# Shaping a nanobody against SAR1A

The starting design is a 116-residue nanobody that lays its CDR3 loop along a strand of the target, the plant GTP-binding protein SAR1A, while CDR2 and part of the framework cover a neighbouring helix.

Target sequence: MKVDAVVYLVDSCDKERFAESKKELDALLSDEALTNVPFLILGNKIDISYAASEDKLRYSLGLTNFTTGKGKVNLADSNVRPLEVFMCSIVRKMGYGDGFKWLSQYIK

Starting nanobody: QVQLQESGGGLVQAGGSLRLSCVASGRTSSIFASVWFRQAPGKERKFVAAIIGDGADYAESVKGRFTISRDNAKNTVHLQMNSLKPEDTAVYYCHSAFKRNGLMYWGKGTQVTVSS

In silico complex, binder last:
Amino acid sequence: MKVDAVVYLVDSCDKERFAESKKELDALLSDEALTNVPFLILGNKIDISYAASEDKLRYSLGLTNFTTGKGKVNLADSNVRPLEVFMCSIVRKMGYGDGFKWLSQYIK
Amino acid sequence: QVQLQESGGGLVQAGGSLRLSCVASGRTSSIFASVWFRQAPGKERKFVAAIIGDGADYAESVKGRFTISRDNAKNTVHLQMNSLKPEDTAVYYCHSAFKRNGLMYWGKGTQVTVSS
Repeated sequence: MKVDAVVYLVDSCDKERFAESKKELDALLSDEALTNVPFLILGNKIDISYAASEDKLRYSLGLTNFTTGKGKVNLADSNVRPLEVFMCSIVRKMGYGDGFKWLSQYIK
Repeated sequence: QVQLQESGGGLVQAGGSLRLSCVASGRTSSIFASVWFRQAPGKERKFVAAIIGDGADYAESVKGRFTISRDNAKNTVHLQMNSLKPEDTAVYYCHSAFKRNGLMYWGKGTQVTVSS
């Protein structure tokens, strides 16, 4: 398998699509080929004032109890798939670099 | 199946420049997101640069010296590396995703060696 991560981008302003995004993400999380790969969720458009907060996005996507910590976290003993949500703005070129920096600790 | 091929690495003196390329084969869709990581011998793989849509972000250690860009017509991502330092010596890995929300594939890496 040549896949080393899942990168999932969601528009944090488009709350009407959160249910669809959750459905797509659930399908990826249940895929047996992806059981051991890290998931990076990027909540885009934080440059817009009414964009959903990180907590609201986490809740709306069903990730409240799935995230594994943004720091340097050793998950070797836990059989827990690394998964986190990073808020970003592609237009302002901010936030997703931190997400990829987090991701790098789990890519081999 | 999708494969990524990096090229453009090599030996260069400090202060010099290299342009890395990452070409995708086995798919016809445009690259949505790409990331360059690098790994020095015995070290963990580290983030270098990412491009999503029109936006690029960089590790602080390369900001101002490296530029990531994308050519969607050729399914190719580039990393222009200027003002190279010995600390930039590493194998550089390209990772690309072809859908807005999806799987990220990786290449085999290309060696960059910067001599003083």

Numbering is sequential along each chain, not by an antibody scheme. Binder Gly102 and Met104 form backbone hydrogen bonds with the target strand at Asp4, Ala5 and Val7. Binder Val35, Phe47, Ala50 and Ile52 gather around the helix's Phe100, and binder Glu44 forms a salt bridge with target Lys72.

All structures and outcomes here are computed, so experiments might show something different. Each candidate carries its mutations on the running best, initially the starting nanobody.

## 1. Tyr105Phe

Would Tyr105Phe strengthen the binder's grip? No, predicted binding stays roughly where it was. Without its hydroxyl, this CDR3 ring still rests on target Val3 and also meets Lys2, suggesting the hydroxyl matters little. Tyr105 stays.

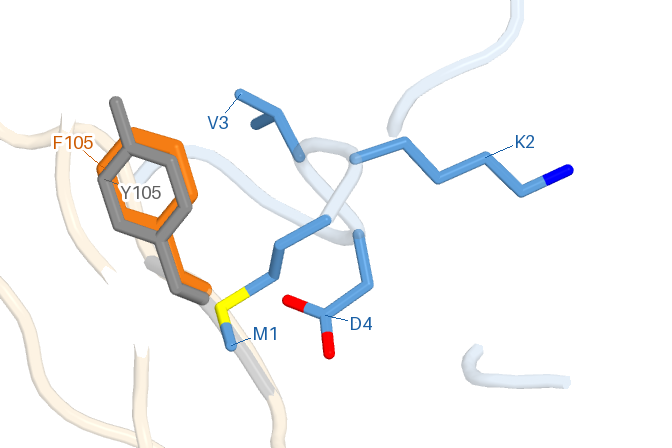
Tyr105Phe beside target Met1 to Asp4, with the old side chain gray, the new one orange and target residues blue. Dashes in these pictures mark polar contacts in a single prediction; some don't hold up in repeat predictions, and the text doesn't count them.

## 2. Ala56Pro and Arg100Ser

Do Ala56Pro and Arg100Ser hurt binding? No, modelled binding is essentially unchanged. Proline in CDR2 gives up a backbone hydrogen bond to target Tyr96, and serine in CDR3 loses arginine's faint contact with target Val7 and Leu9. Neither interaction seems essential, and neither mutation is kept.

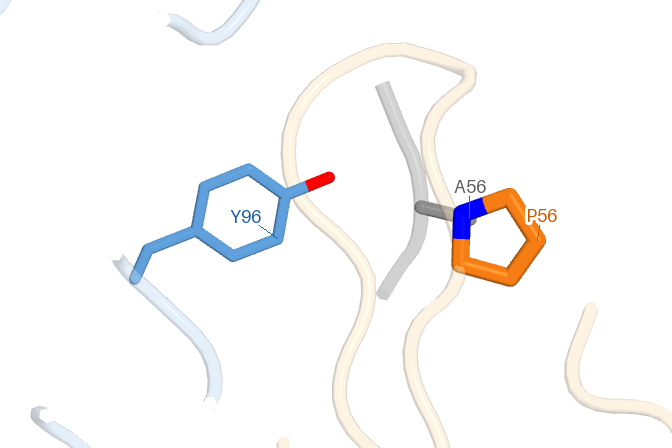
Ala56Pro beside target Tyr96.

## 3. Asp57Met and Met104Gly

Is the candidate with Asp57Met and Met104Gly tighter or looser than the running best? It is predicted to be looser, and is dropped. Glycine keeps the backbone pairing but has no side chain to cover target Ala5 and Val7. Met57 loses aspartate's hydrogen bond to target Gly97, and other bonds to target Tyr96 and Asp4 vanish. Either mutation could be responsible.

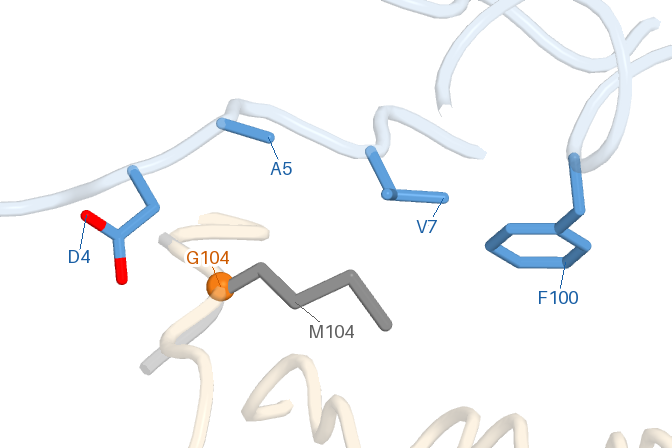
Met104Gly with target Asp4, Ala5, Val7 and Phe100.

## 4. Asp57Thr and Gly102Asn

Do Asp57Thr and Gly102Asn make the binder stickier? Yes, it is computed to be stickier. In CDR3, Asn102 preserves the backbone bond to target Val7 and adds a side chain against Tyr8. In CDR2, Thr57 stays on target Tyr96 but releases Gly97, while binder Ala56 loses its bond to Tyr96. The added strand contact may outweigh these losses, though the mutations are not tested separately. Both enter the running best.

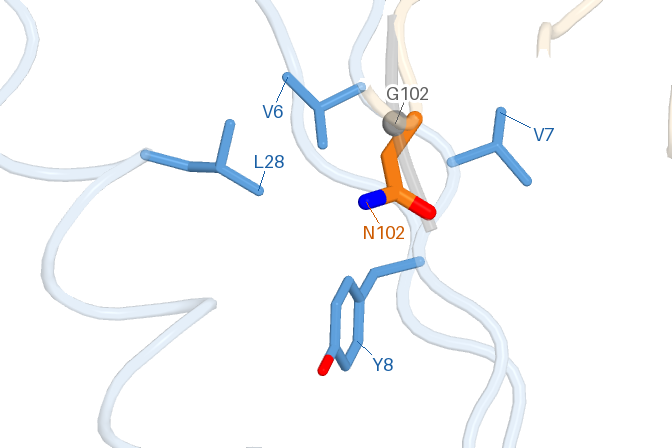
Gly102Asn with target Val6, Val7, Tyr8 and Leu28.

## 5. Phe32Met and Ala50Gln

Are Phe32Met and Ala50Gln favourable for binding? No, the prediction is strongly unfavourable. Beforehand, Phe32 in CDR1 lies against target Val7 and Leu9, and Ala50 in CDR2 against target Tyr96 and Phe100. The candidate cannot be placed reliably, so its contacts are unknown, although a longer, polar glutamine might crowd those rings. The pair is discarded.

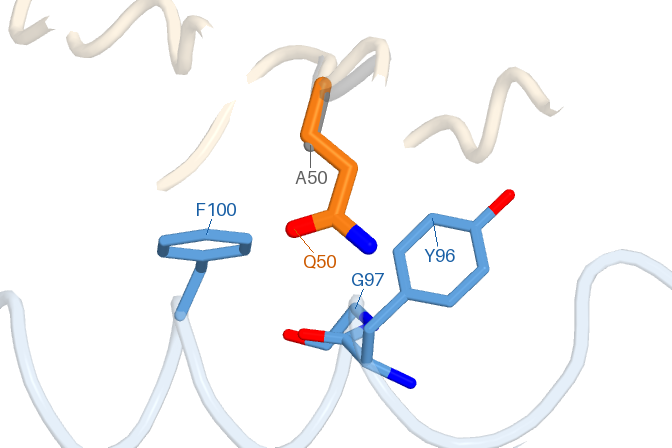
Ala50Gln, overlaid on the earlier design's pose, with target Tyr96, Gly97 and Phe100.

## 6. Thr57Lys and Tyr105Met

Would Thr57Lys and Tyr105Met strengthen the grip? No, they weaken the predicted grip and are set aside. Lys57 keeps target Tyr96, reaches Gly97 and bonds to the backbone of Lys93, while Met105 touches target Met1 as well as Val3. Bringing like charges together or losing the aromatic ring may cost more than these contacts return.

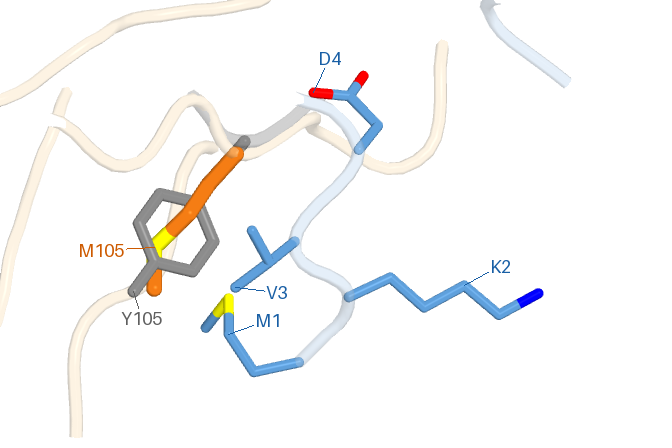
Tyr105Met beside target Met1 to Asp4.

## 7. Phe32Leu

Does Phe32Leu hurt binding? No, it is predicted to help. Leucine covers the same target residues as phenylalanine, Val7 and Leu9, and binder Trp106 gains contact with target Lys108. A smaller, branched hydrophobe probably fits this aliphatic patch more comfortably. Leu32 joins the running best.

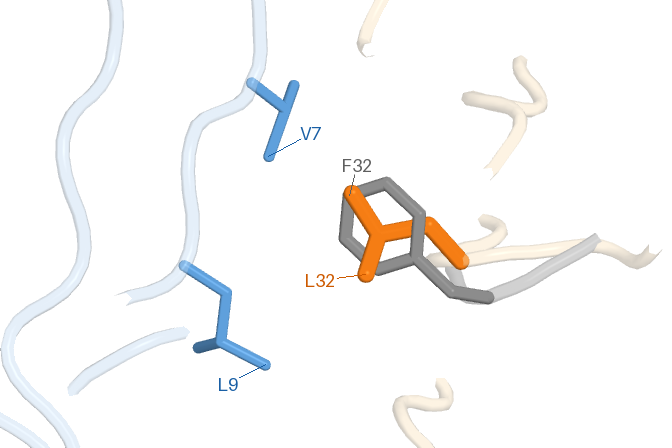
Phe32Leu against target Val7 and Leu9.

## 8. Ala56Ile and Tyr105Leu

Do Ala56Ile and Tyr105Leu give a tighter or a looser binder? A much looser one is predicted, so neither is kept. In the running best, Ala56 only grazes target Lys93 and Tyr96, and Tyr105 rests on target Val3. The candidate has no dependable modelled position, so contacts cannot explain the decline.

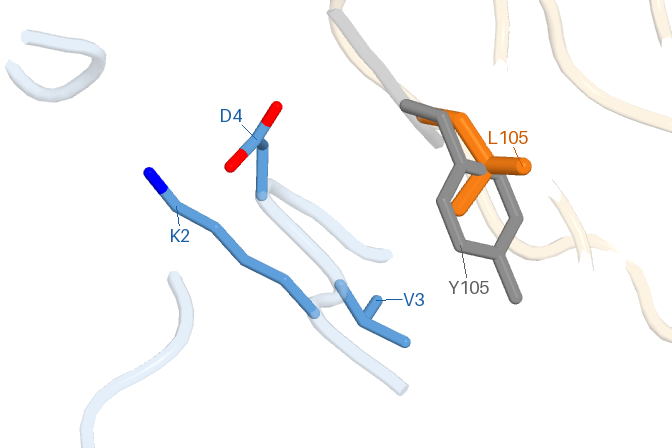
Tyr105Leu with target Lys2, Val3 and Asp4.

## 9. Lys99Tyr

Does Lys99Tyr make the binder stickier? No, it is computed to be far less sticky. This CDR3 lysine has no lasting target contact, and tyrosine merely brushes target Leu9. Binder His95 leaves target Ile107 while other contacts form, which hardly explains so large a loss. An effect on loop shape is possible. Lys99 stays.

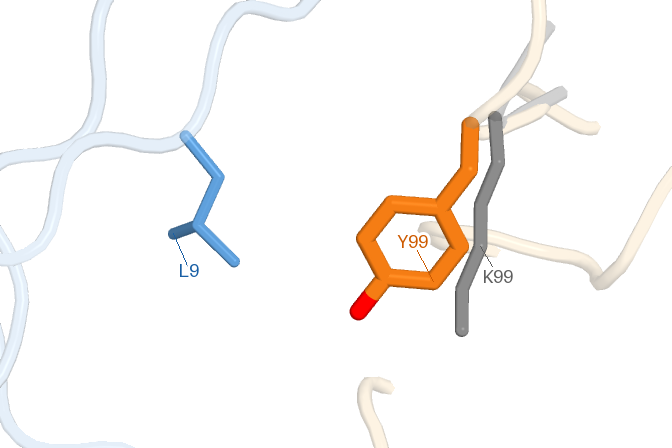
Lys99Tyr near target Leu9.

## 10. Leu32Met and Asn101Arg

Are Leu32Met and Asn101Arg favourable changes? No, they are predicted to be very unfavourable. Methionine retains target Leu9 but loses Val7, as does binder Ala97 nearby. Arg101 finds no stable partner, where asparagine lightly touches target Leu28. Poorer coverage of Val7 is a plausible cause, though the added charge may contribute. Both are dropped.

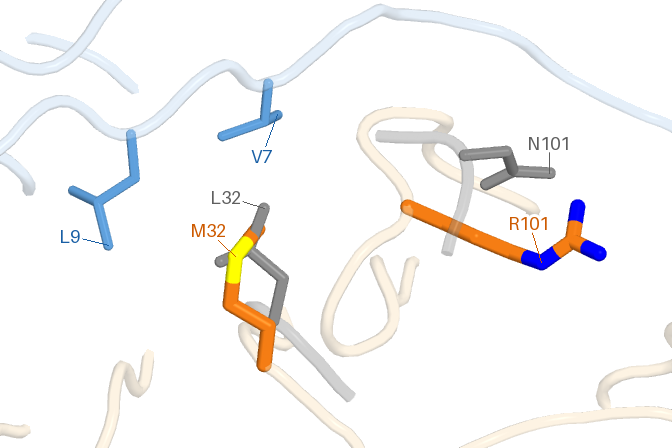
Leu32Met and Asn101Arg with target Val7 and Leu9.

## 11. Gly53Asp and Arg100Ala

Would Gly53Asp and Arg100Ala strengthen the grip? Yes, they strengthen predicted binding, and both enter the running best. The contacts say little about why. Asp53 in CDR2 just reaches target Ile90, which glycine does not, and binder position 100 has no persistent contact before or after. Reduced positive charge might suit this lysine-bearing surface, or the loops might settle more readily.

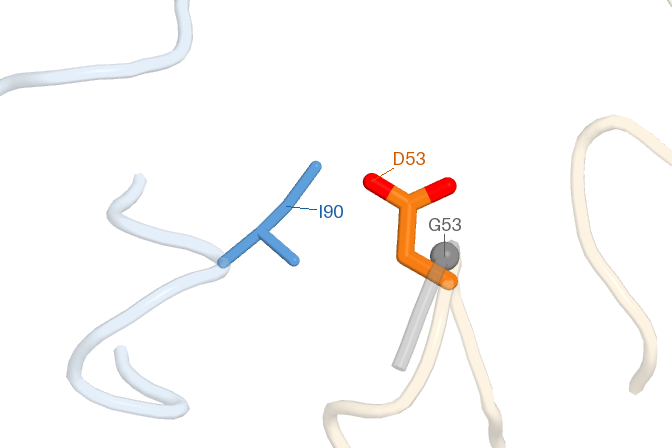
Gly53Asp near target Ile90.

## 12. Ser29Gly and Ala56Gly

Do Ser29Gly and Ala56Gly hurt binding? No, computed binding is essentially unchanged. Position 29 in CDR1 remains off the interface, and Gly56 skims target Lys93 and Tyr96 as alanine does. These small side chains appear to contribute little, and the running best stands.

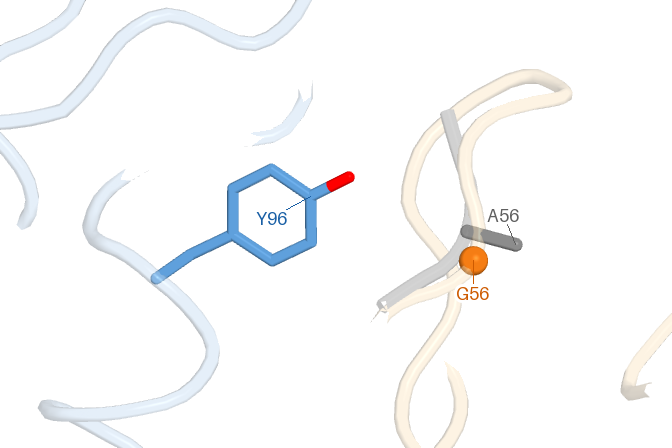
Ala56Gly beside target Tyr96.

## 13. Ala33Trp and Asp53Tyr

Is the candidate with Ala33Trp and Asp53Tyr tighter or looser? It is modelled as far looser, and is discarded. Ala33 in CDR1 touches only target Phe100, whereas tryptophan also reaches Val7, Leu9 and Leu42. Tyr53 leans more fully on target Ile90. However, binder Leu32 and Ala97 both lose target Val7, suggesting that the added bulk displaces a better fit.

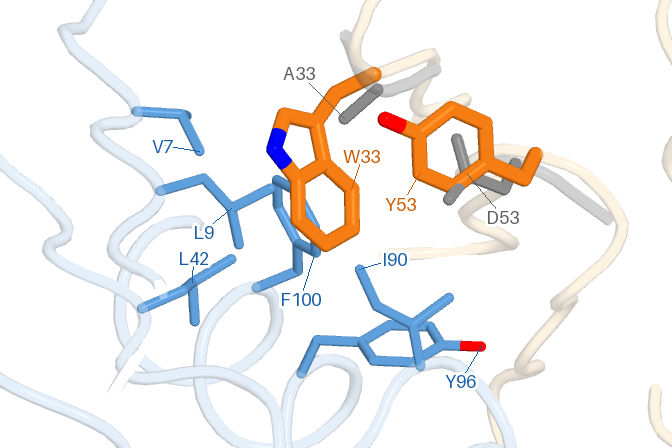
Ala33Trp and Asp53Tyr with target Val7, Leu9, Leu42, Ile90, Tyr96 and Phe100.

## 14. Ala97Phe and Asn102Ser

Do Ala97Phe and Asn102Ser make the binder stickier? No, it is expected to be much less sticky. Ser102 preserves the backbone bond to target Val7 and the contact with Tyr8. Phe97 in CDR3 keeps target Val7 and adds Phe100, but binder Leu32 loses Val7 and binder Tyr105 loses target Val3. Crowding by the ring is plausible, though serine may share the blame. Neither is kept.

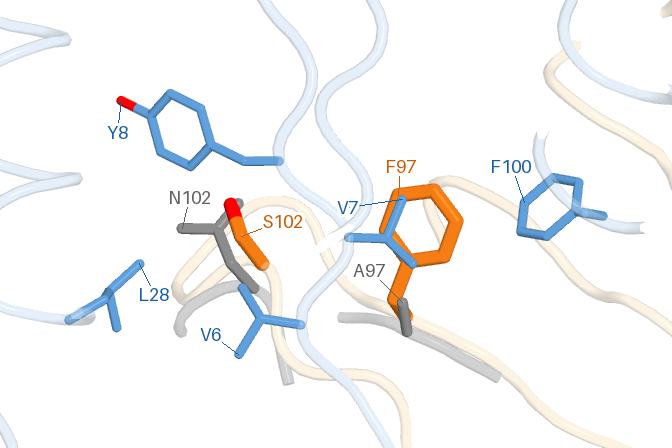
Asn102Ser and Ala97Phe with target Val7, Tyr8, Leu28 and Phe100.

## 15. Ala56Pro and Thr57Ser

Are Ala56Pro and Thr57Ser favourable for binding? They are predicted to be neutral. Proline makes fuller contact with target Lys93 than alanine, and serine holds threonine's place against target Tyr96. This edge of CDR2 seems to accept several compact residues. The running best is unchanged.

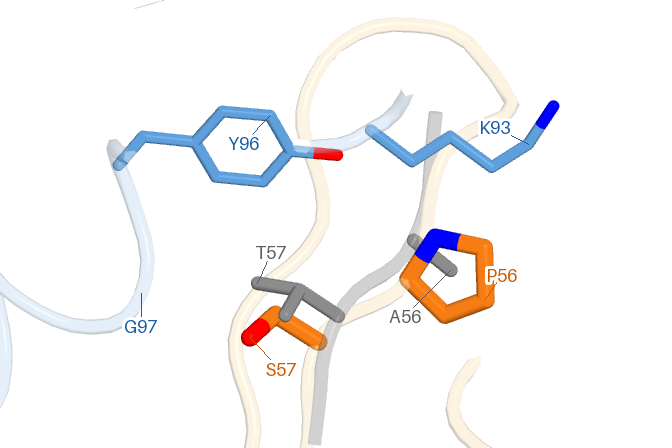
Thr57Ser and Ala56Pro with target Lys93, Tyr96 and Gly97.

## 16. Val35Ile and Met104Thr

Would Val35Ile and Met104Thr strengthen the grip? No, they greatly weaken it in the prediction, and are dropped. Ile35 in CDR1 still meets target Phe100. Thr104 keeps the strand contacts and adds a hydrogen bond to target Ala5, but lacks methionine's reach to target Leu103 in the helix. Binder Leu32 also loses target Val7, and the salt bridge to target Lys72 breaks. A short, polar side chain may leave this hydrophobic space underfilled, or isoleucine may crowd it.

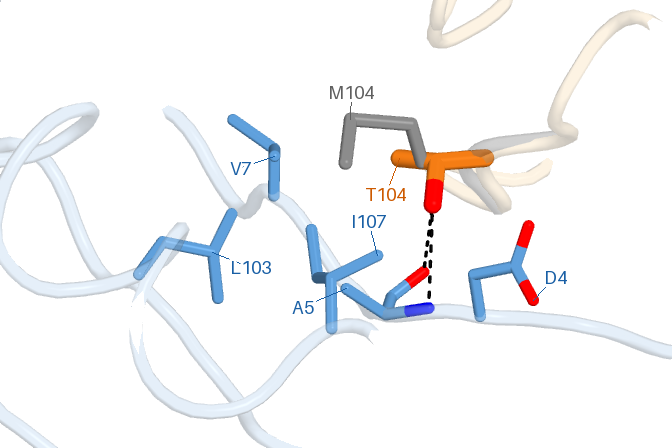
Met104Thr with target Asp4, Ala5, Val7, Leu103 and Ile107.

## 17. Leu32Tyr

Does Leu32Tyr hurt binding? Yes, it hurts predicted binding severely. Tyrosine keeps target Val7 and Leu9 and even bonds to the Val7 backbone, but binder Ala97 loses its contact there. Leucine now outperforms both phenylalanine and tyrosine as single changes, suggesting that an aromatic ring fits poorly here. Leu32 stays.

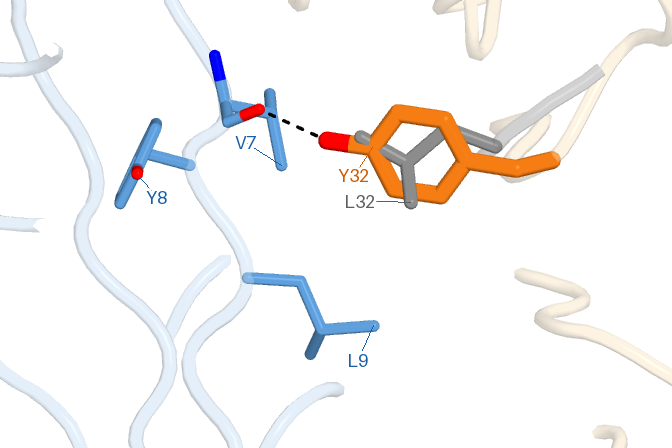
Leu32Tyr with target Val7, Tyr8 and Leu9.

## 18. Ile52Leu and Asn102Ile

Do Ile52Leu and Asn102Ile give a tighter or a looser binder? The computed result is far looser. Leu52 in CDR2 retains target Ile90 and Tyr96. Ile102 keeps asparagine's contacts and adds target Val6 and Leu28, yet binder Leu32 and Ala97 both come away from target Val7. The altered shapes may shift the binder on the strand. Neither mutation is carried forward.

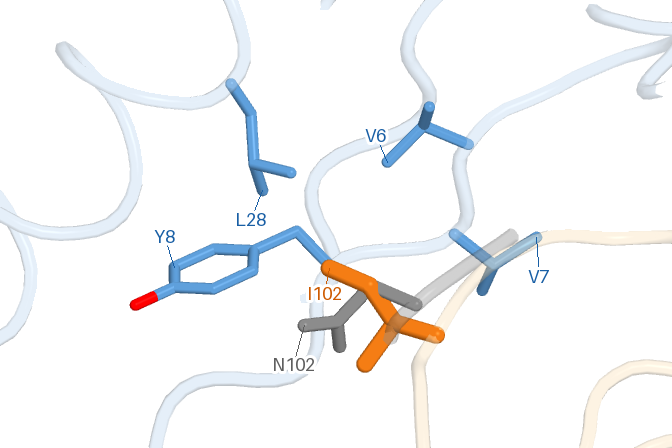
Asn102Ile with target Val6, Val7, Tyr8 and Leu28.

## 19. Gly55Ser

Does Gly55Ser make the binder stickier? No, it is predicted to be about equally sticky. This CDR2 serine keeps glycine's backbone bond to target Tyr96, touches Ile90 and adds hydrogen bonds to both. Those bonds may only repay the cost of shedding water. Gly55 stays.

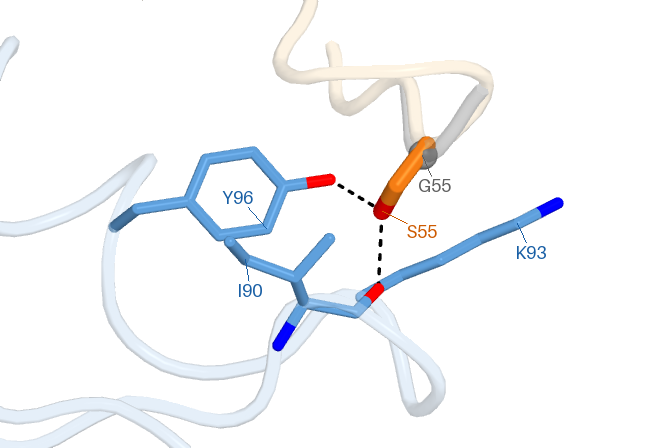
Gly55Ser with target Ile90, Lys93 and Tyr96.

## The resulting design

The overall best is candidate 11, which carries Phe32Leu, Gly53Asp, Asp57Thr, Arg100Ala and Gly102Asn. It is predicted to bind far better than the start, with a confidently modelled interface.

Final nanobody: QVQLQESGGGLVQAGGSLRLSCVASGRTSSILASVWFRQAPGKERKFVAAIIDDGATYAESVKGRFTISRDNAKNTVHLQMNSLKPEDTAVYYCHSAFKANNLMYWGKGTQVTVSS

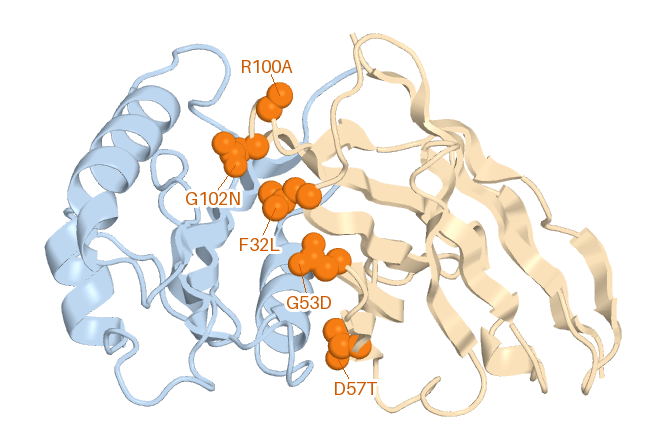
The final complex, with the target pale blue, the binder pale orange and side chains that differ from the start as orange spheres.

## What this target wants

The predictions favour a CDR3 that pairs with the target strand through the backbones of binder positions 102 and 104, with asparagine at the first and a long, hydrophobic methionine at the second. They also favour binder Leu32 and a small Ala97 sharing target Val7. Among the retained mutations, only Leu32 earns its credit alone, since the others arrive in pairs.

On the helix, the favoured design surrounds target Phe100 with nonpolar Ala33, Val35, Phe47 and Ala50, and meets target Tyr96 with Ile52, the Gly55 backbone and a small hydroxyl-bearing residue at 57. Aromatic residues at binder positions 105 and 106 cover the start of the target chain, and binder Glu44 and His95 supply polar partners for target Lys72 and Asp4.

The predictions argue against aromatic rings at binder positions 32 and 99 and, less certainly because the mutations are paired, against bulk at 33, 50 or 97 and shortening at 104. Extra contacts alone are a poor guide: every candidate that takes position 32 off target Val7 is predicted to bind far worse, whatever it gains elsewhere.